# Residue replacements in a nanobody against a Natrinema cupin

The target was the Cupin 2 conserved barrel domain protein from Natrinema: MTEPLLRRGADLEYETVDAADGLEKAVLLNDDHGAPTFAIRRFVLEPGAEVPKHTNDVEHEQYVLAGEYTVGLEDEEYEVEAGDSLLIPAGTVHWYRNESDRPGAFICAVPNGDDEIELLE

The starting nanobody, numbered sequentially along its chain rather than by an antibody scheme, was: QVQLAESGGGLVQPGGSLRLSCSASGGEDTIIYTGWYRQAPGKQRELVASIFEGSGDSTNYADSVKGRFTISRDNVEKRVYLEMNNLKPEDTAVYYCNAFDHEGSYWGQGTQVTVSS

Computed backbone of the complex, before any changes:
Amino acid sequence: MTEPLLRRGADLEYETVDAADGLEKAVLLNDDHGAPTFAIRRFVLEPGAEVPKHTNDVEHEQYVLAGEYTVGLEDEEYEVEAGDSLLIPAGTVHWYRNESDRPGAFICAVPNGDDEIELLE
Amino acid sequence: QVQLAESGGGLVQPGGSLRLSCSASGGEDTIIYTGWYRQAPGKQRELVASIFEGSGDSTNYADSVKGRFTISRDNVEKRVYLEMNNLKPEDTAVYYCNAFDHEGSYWGQGTQVTVSS
Repeated sequence: MTEPLLRRGADLEYETVDAADGLEKAVLLNDDHGAPTFAIRRFVLEPGAEVPKHTNDVEHEQYVLAGEYTVGLEDEEYEVEAGDSLLIPAGTVHWYRNESDRPGAFICAVPNGDDEIELLE
Repeated sequence: QVQLAESGGGLVQPGGSLRLSCSASGGEDTIIYTGWYRQAPGKQRELVASIFEGSGDSTNYADSVKGRFTISRDNVEKRVYLEMNNLKPEDTAVYYCNAFDHEGSYWGQGTQVTVSS
């Protein structure tokens, strides 16, 4: 039985995502915290960050918290800003680029389970 | 709520050194990124150096300052430093620190650095 849990923002730990340049990831809540269905993660795109084209085995739902940056979805590019939302279905080719001089940030929700990243180049 | 204060600016001769300090209060434990920016008269503001808190602290530098400037942080005193060595007249500017948490970014008031003989 899962117990209620509050995690304070000051207690979150970020780790650099090795597959990208300038992408930092913090797991807010996932199955290690007792969440049974999905995980919520927070990402920061440092100034100049580049996340190469890739796919994932599961869908991703995202909400932009801060900044302005570019998201590639298949053959289209989109400029996003705080307040925007994205749906990235499983198998969708996507990438990110933060060409601004300040960080961008987003929340990302994914189903629990294997979230395999497949780099395309 | 987060308030930033820069210090350490001043007048130096070419080839000299300065250390800038950025201190934060009112929520400093939530800061995950600090950047040093500069703006010379008539120029656009540019990012000079940044540090992201995490395992091993990730740092980045503008090409114009690589090898001369070093950014670092002190978790105990909640300060971020910019060590500036081998200063050139081109480095003359107002230097600002910017801190980022997940709600937004915060700026200090700036500190003047002047490199002149």

All structures and binding effects described here were predicted by computation, and none was measured.

Design 1. Relative to the starting nanobody, the first baseline, T30L+Y33F+F52I was predicted to bind far worse. Binder F52, in CDR2, had rested against target Y14, E24, V44 and E46. In CDR1, Y33 had lain against target P47 and P103, while T30 only grazed target A10. The variant could not be placed reliably on the target. Losing the broad contact of the F52 ring was a plausible cause, but the replacements came together and could not be judged separately.

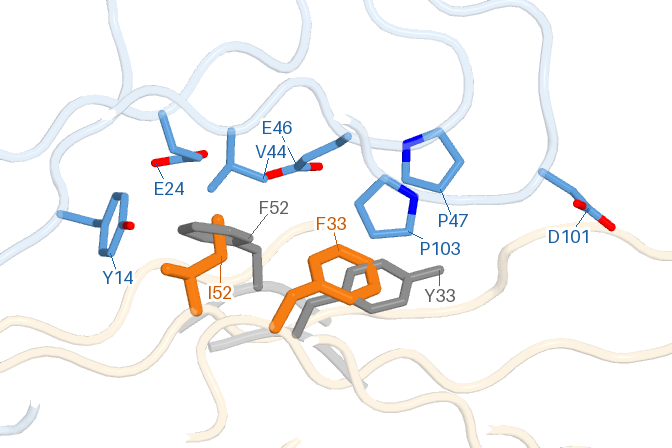
Close-up of F52I and Y33F, with old side chains in gray, new ones in orange, and target residues, including Y14, V44, P47 and P103, in blue. Throughout, dashed lines are the polar contacts of just the one model drawn; a bond that most other predictions lack is treated as absent in the text.

Design 2. For the T34D variant, the computed verdict was a severely impaired binder. Neither threonine nor aspartate at this CDR1 position kept a contact with the target, yet the nanobody shifted its pose. Direct contacts therefore did not explain the result, although a new charge might have disturbed the nanobody's own structure. The baseline stayed as it was.

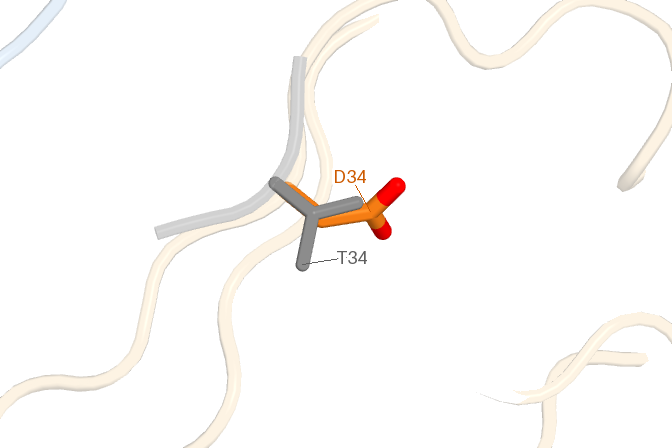
Close-up of T34D, with no target residue near enough to be drawn.

Design 3. Modeling suggested that F52R, versus the baseline, greatly loosened binding. Where phenylalanine had met target Y14, E24, V44 and E46, arginine left no trustworthy binding arrangement. The nearby glutamates might seem to invite a positive charge, but the site appeared to depend more on a flat, nonpolar ring, which can lie against tyrosine, valine and the carbon portions of glutamate side chains. F52 was retained.

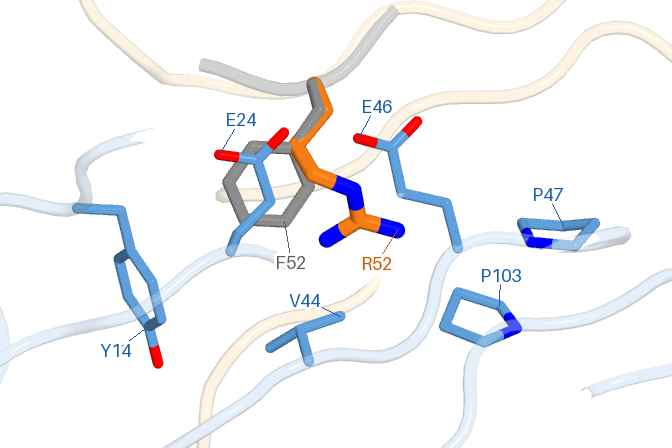
Close-up of F52R, with the variant laid onto the earlier design's pose beside target Y14, E24, V44 and E46.

Design 4. Relative to the baseline, Y33W was predicted to bind better. Tryptophan at this CDR1 position leaned on the same target loop residues as tyrosine had, P47 and P103. Proline rings pair well with aromatic faces, and the larger indole probably covered them more fully. Y33W was carried forward into the new baseline.

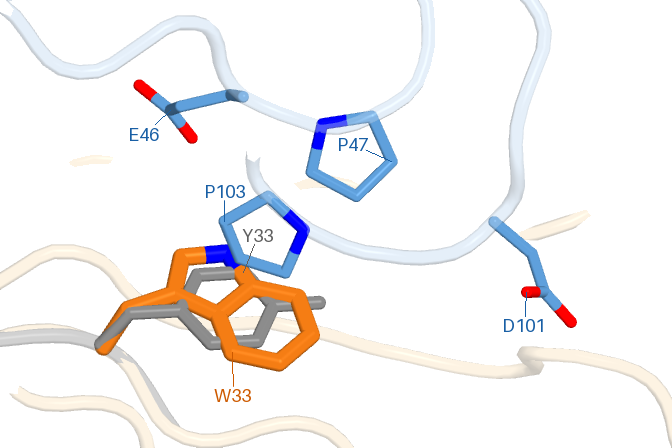
Close-up of Y33W with target E46, P47, D101 and P103.

Design 5. The F100I variant received a computed verdict of greatly impaired binding. Binder F100, in CDR3, had spanned a nonpolar patch formed by target V44, A66 and A105 on strands and P103 in a loop. Isoleucine reached only P103, and binder H102 exchanged its contact with target R42 for one with target G9. The shorter, branched side chain seemed unable to fill the patch, and it was not kept.

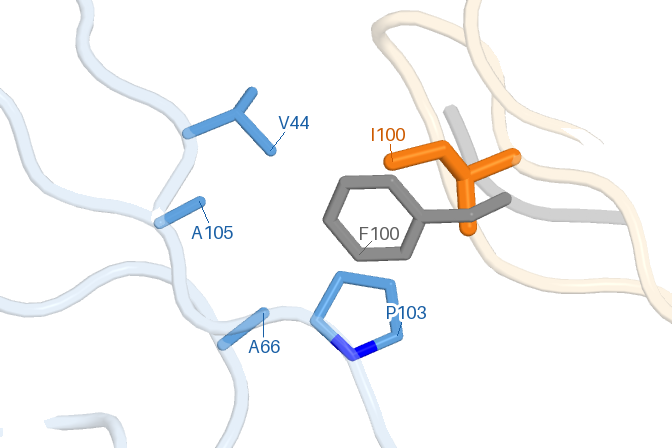
Close-up of F100I with target V44, A66, P103 and A105.

Design 6. The modeled complex suggested that F100L loosened binding compared with the baseline. Leucine held on to target V44 and P103 but lost target A66 and A105. It preserved more of the patch than isoleucine had and cost less, which suggested that reach and shape mattered here in addition to hydrophobicity. F100 remained in place.

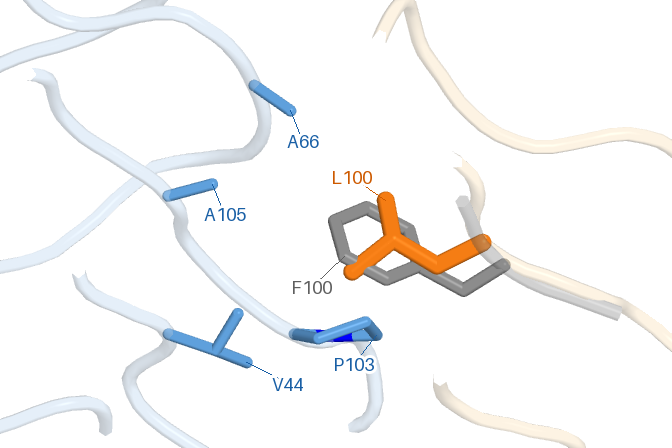
Close-up of F100L with target V44, A66, P103 and A105.

Design 7. Relative to the baseline, T30G was expected to bind about the same. Threonine at this CDR1 position had no lasting target contact in the baseline, and glycine only brushed A10 in a target helix. Binder H102 again moved from target R42 to G9, this time with no evident penalty. Position 30 appeared peripheral, and the replacement was not adopted.

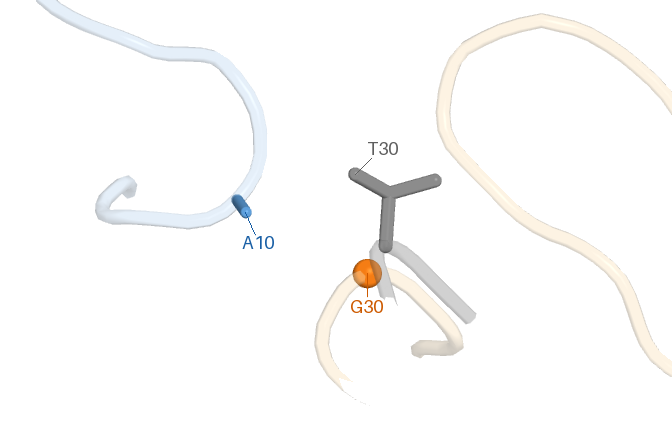
Close-up of T30G with target A10.

Design 8. For D29L+F52A+F100Y, the predicted verdict was a much poorer binder. Binder D29, in CDR1, had merely skimmed target A10, whereas F52 and F100 had covered neighboring surfaces around target V44. No dependable pose emerged. Alanine removed a ring and tyrosine brought a hydroxyl to a nonpolar patch, so either could have hurt, but no replacement was isolated. The baseline was unchanged.

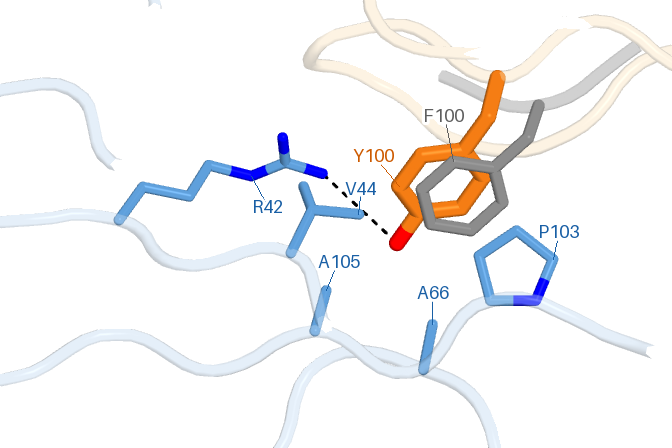
Close-up of F100Y with target R42, V44, A66, P103 and A105.

Design 9. The modeled complex suggested that I32L left binding essentially unchanged from the baseline. Both isomers at this CDR1 position sat against target Y14, although binder H102 lost its contact with target R42 in the variant. The tyrosine seemed to accept either aliphatic shape, and the baseline kept I32.

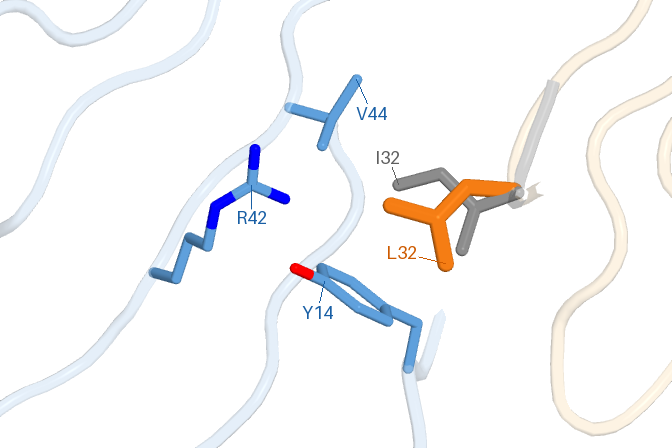
Close-up of I32L with target Y14, R42 and V44.

Design 10. Relative to the baseline, S105Y was predicted to bind better. Serine at this CDR3 position had made no consistent contact. Tyrosine lay against target R102 and P103 and hydrogen-bonded to the backbone of target G67 and P103. The gain probably came from extending the interface with a side chain that offered both a ring surface and a hydroxyl at its far end. S105Y joined Y33W in the baseline.

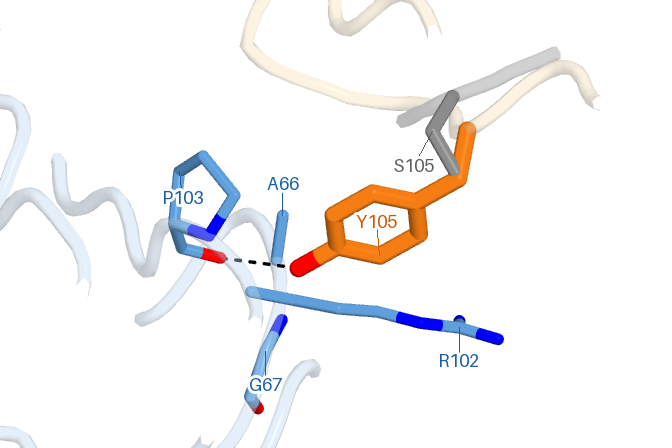
Close-up of S105Y with target A66, G67, R102 and P103.

Design 11. The computed verdict on S58R was a roughly equivalent binder. Serine in CDR2 had only grazed target E24 and E46, while arginine formed salt bridges with target D21 and E46. Binder S55 also gained a backbone-to-backbone hydrogen bond with target Y14. These additions brought no clear benefit, perhaps because exposed salt bridges must repay the cost of shedding water and fixing a flexible side chain. This design did not replace the baseline.

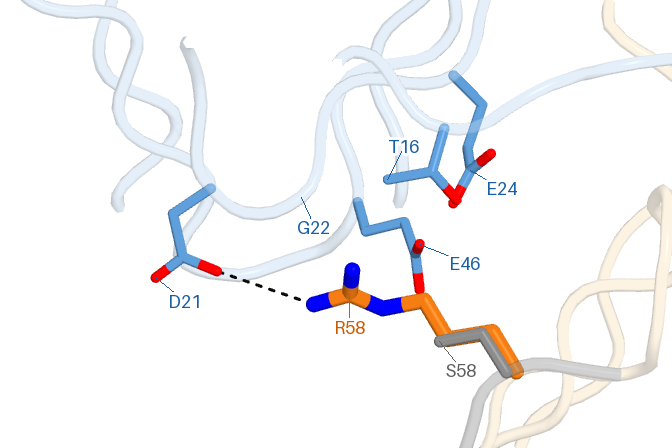
Close-up of S58R with target T16, D21, G22, E24 and E46.

Design 12. The modeled complex suggested that F52Y, versus the baseline, greatly loosened binding. Tyrosine still touched target Y14, E24 and V44, and it hydrogen-bonded to target E46. Elsewhere, however, binder W33 lost its contact with that glutamate, and binder framework residue R45 lost a salt bridge with target D101. Accommodating the hydroxyl may have displaced the surrounding interface, so that a new hydrogen bond came at a net loss. F52 stayed.

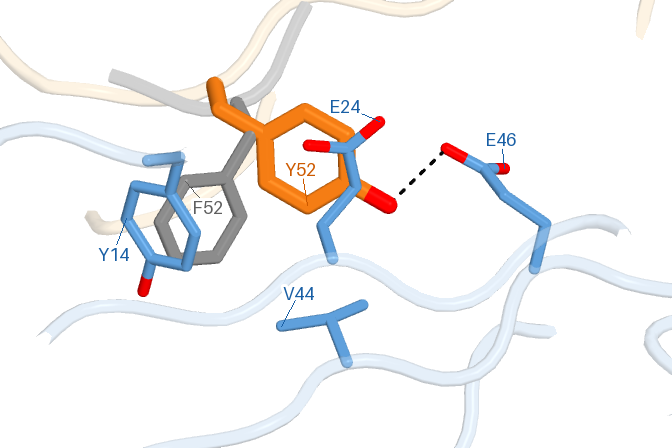
Close-up of F52Y, with the old binder laid onto the new pose beside target Y14, E24, V44 and E46.

Design 13. Relative to the baseline, W33L+F100I+Y105F was predicted to bind far worse. Binder W33, F100 and Y105 had all touched target P103, and the variant had no reliable placement. The replacements removed the rings at positions 33 and 100 and the hydroxyl at 105. F100I had been very damaging alone and might have sufficed here, so the separate effects of the others remained unknown. None was kept.

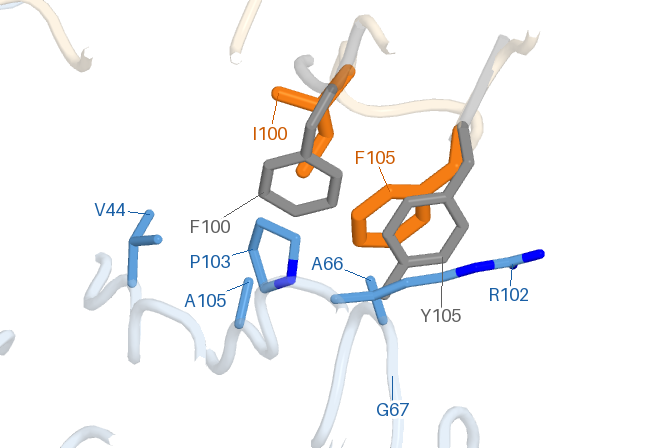
Close-up of Y105F and F100I, with the variant laid onto the earlier design's pose beside target V44, A66, G67, R102, P103 and A105.

Design 14. For F52G+S58I+F100W, the computed verdict was a severely impaired binder. Binder F52 and F100 had both made broad contacts around target V44, while S58 had lightly touched target E24 and E46. The variant's position on the target was too uncertain to read new contacts. Glycine stripped away the ring at 52, and tryptophan may have crowded the site at 100, but the blame could not be divided. The baseline stood.

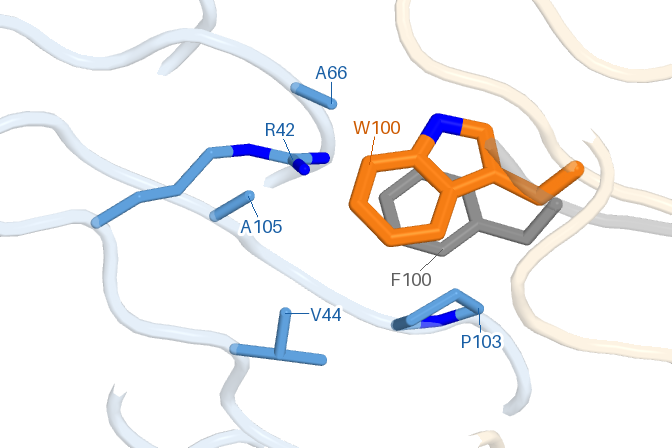
Close-up of F100W with target R42, V44, A66, P103 and A105.

Design 15. The modeled complex suggested that I32V+S58R+H102T tightened binding relative to the baseline. Binder V32 kept the contact with target Y14, and R58 formed salt bridges with target D21 and E46, again accompanied by the backbone hydrogen bond between binder S55 and target Y14. In CDR3, T102 stayed against target R42 but lacked the hydrogen bond that histidine had made in the baseline. Because S58R alone had been neutral, the smaller side chains at 32 or 102 probably contributed, on their own or together with the arginine. All three replacements entered the baseline.

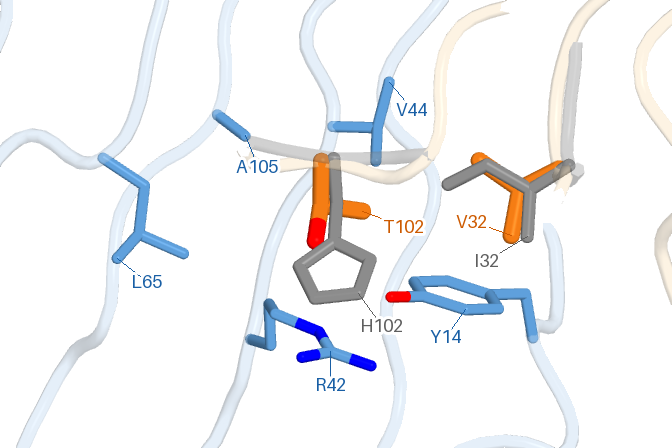
Close-up of H102T and I32V with target Y14, R42, V44, L65 and A105.

Design 16. Relative to that baseline, T102V was expected to bind about the same. Valine has nearly the shape of threonine, with a methyl in place of the hydroxyl, and it rested against target R42 as threonine had. The hydroxyl therefore seemed dispensable for this contact. The baseline kept T102.

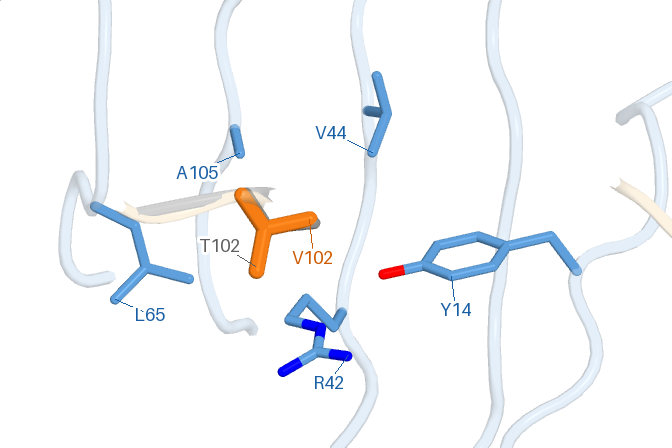
Close-up of T102V with target Y14, R42, V44, L65 and A105.

Design 17. The predicted verdict for S55V was an essentially equivalent binder. Valine in CDR2 preserved the backbone hydrogen bond with target Y14 and added contacts with target E13 and E15. A bond between main chains can survive a change of side chain, and a small nonpolar group presumably gained little beside charged glutamates. S55 was retained.

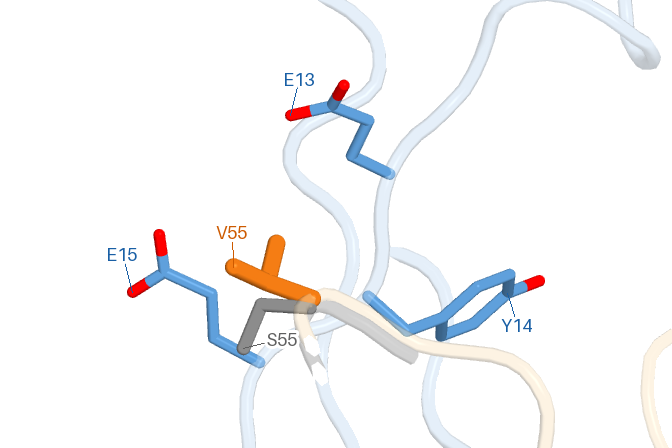
Close-up of S55V with target E13, Y14 and E15.

Design 18. The modeled complex suggested that Y105H, versus the baseline, loosened binding. Histidine remained against target R102 and P103 but lost tyrosine's contact with target A66 and its hydrogen bonds to the backbone of target G67 and P103. The bond between binder S55 and target Y14 also disappeared. The shorter ring probably could not reach the backbone groups available to tyrosine's hydroxyl, and Y105 stayed.

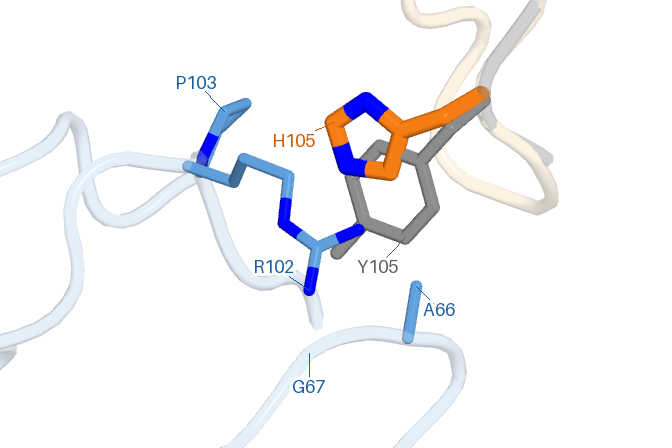
Close-up of Y105H with target A66, G67, R102 and P103.

The best overall was design 15, which carried I32V+Y33W+S58R+H102T+S105Y and was predicted to bind far better than the starting nanobody, with a confidently modeled interface. Its sequence was: QVQLAESGGGLVQPGGSLRLSCSASGGEDTIVWTGWYRQAPGKQRELVASIFEGSGDRTNYADSVKGRFTISRDNVEKRVYLEMNNLKPEDTAVYYCNAFDTEGYYWGQGTQVTVSS

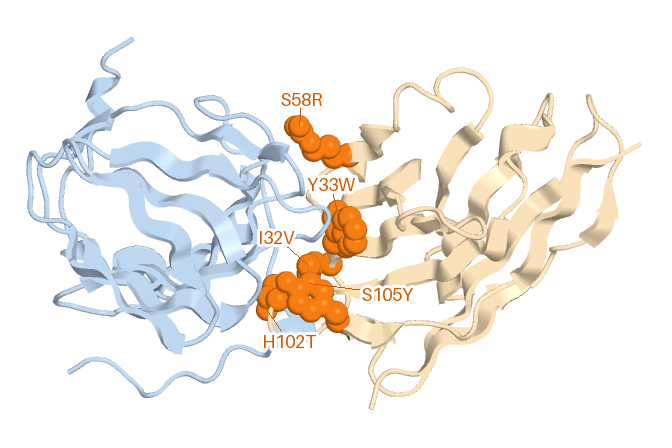
The whole final complex, with the target in pale blue, the binder in pale orange, and side chains that differ from the start as orange spheres.

Against this target, the predictions favored an interface carried by aromatic side chains at binder positions 33, 52, 100 and 105. Phenylalanine suited position 52, against target Y14, E24, V44 and E46, and position 100, over target V44, A66, P103 and A105. Tryptophan at 33 suited target P47 and P103, while tyrosine at 105 combined ring contact with hydrogen bonds to the target backbone. The binder framework added support, with Y37 and R45 meeting target D101 and L47 meeting target P47.

Around that core, the predictions favored compact side chains at binder positions 32 and 102 together with arginine at 58, facing target D21 and E46, although this benefit appeared only in combination. Binder positions 30 and 55 tolerated the single replacements tried without a predicted gain. The changes to avoid in the binder were arginine or even an added hydroxyl at 52, aliphatic side chains at 100, histidine in place of tyrosine at 105, and aspartate at 34. Every design that gave up F52 or F100 was predicted to bind more weakly.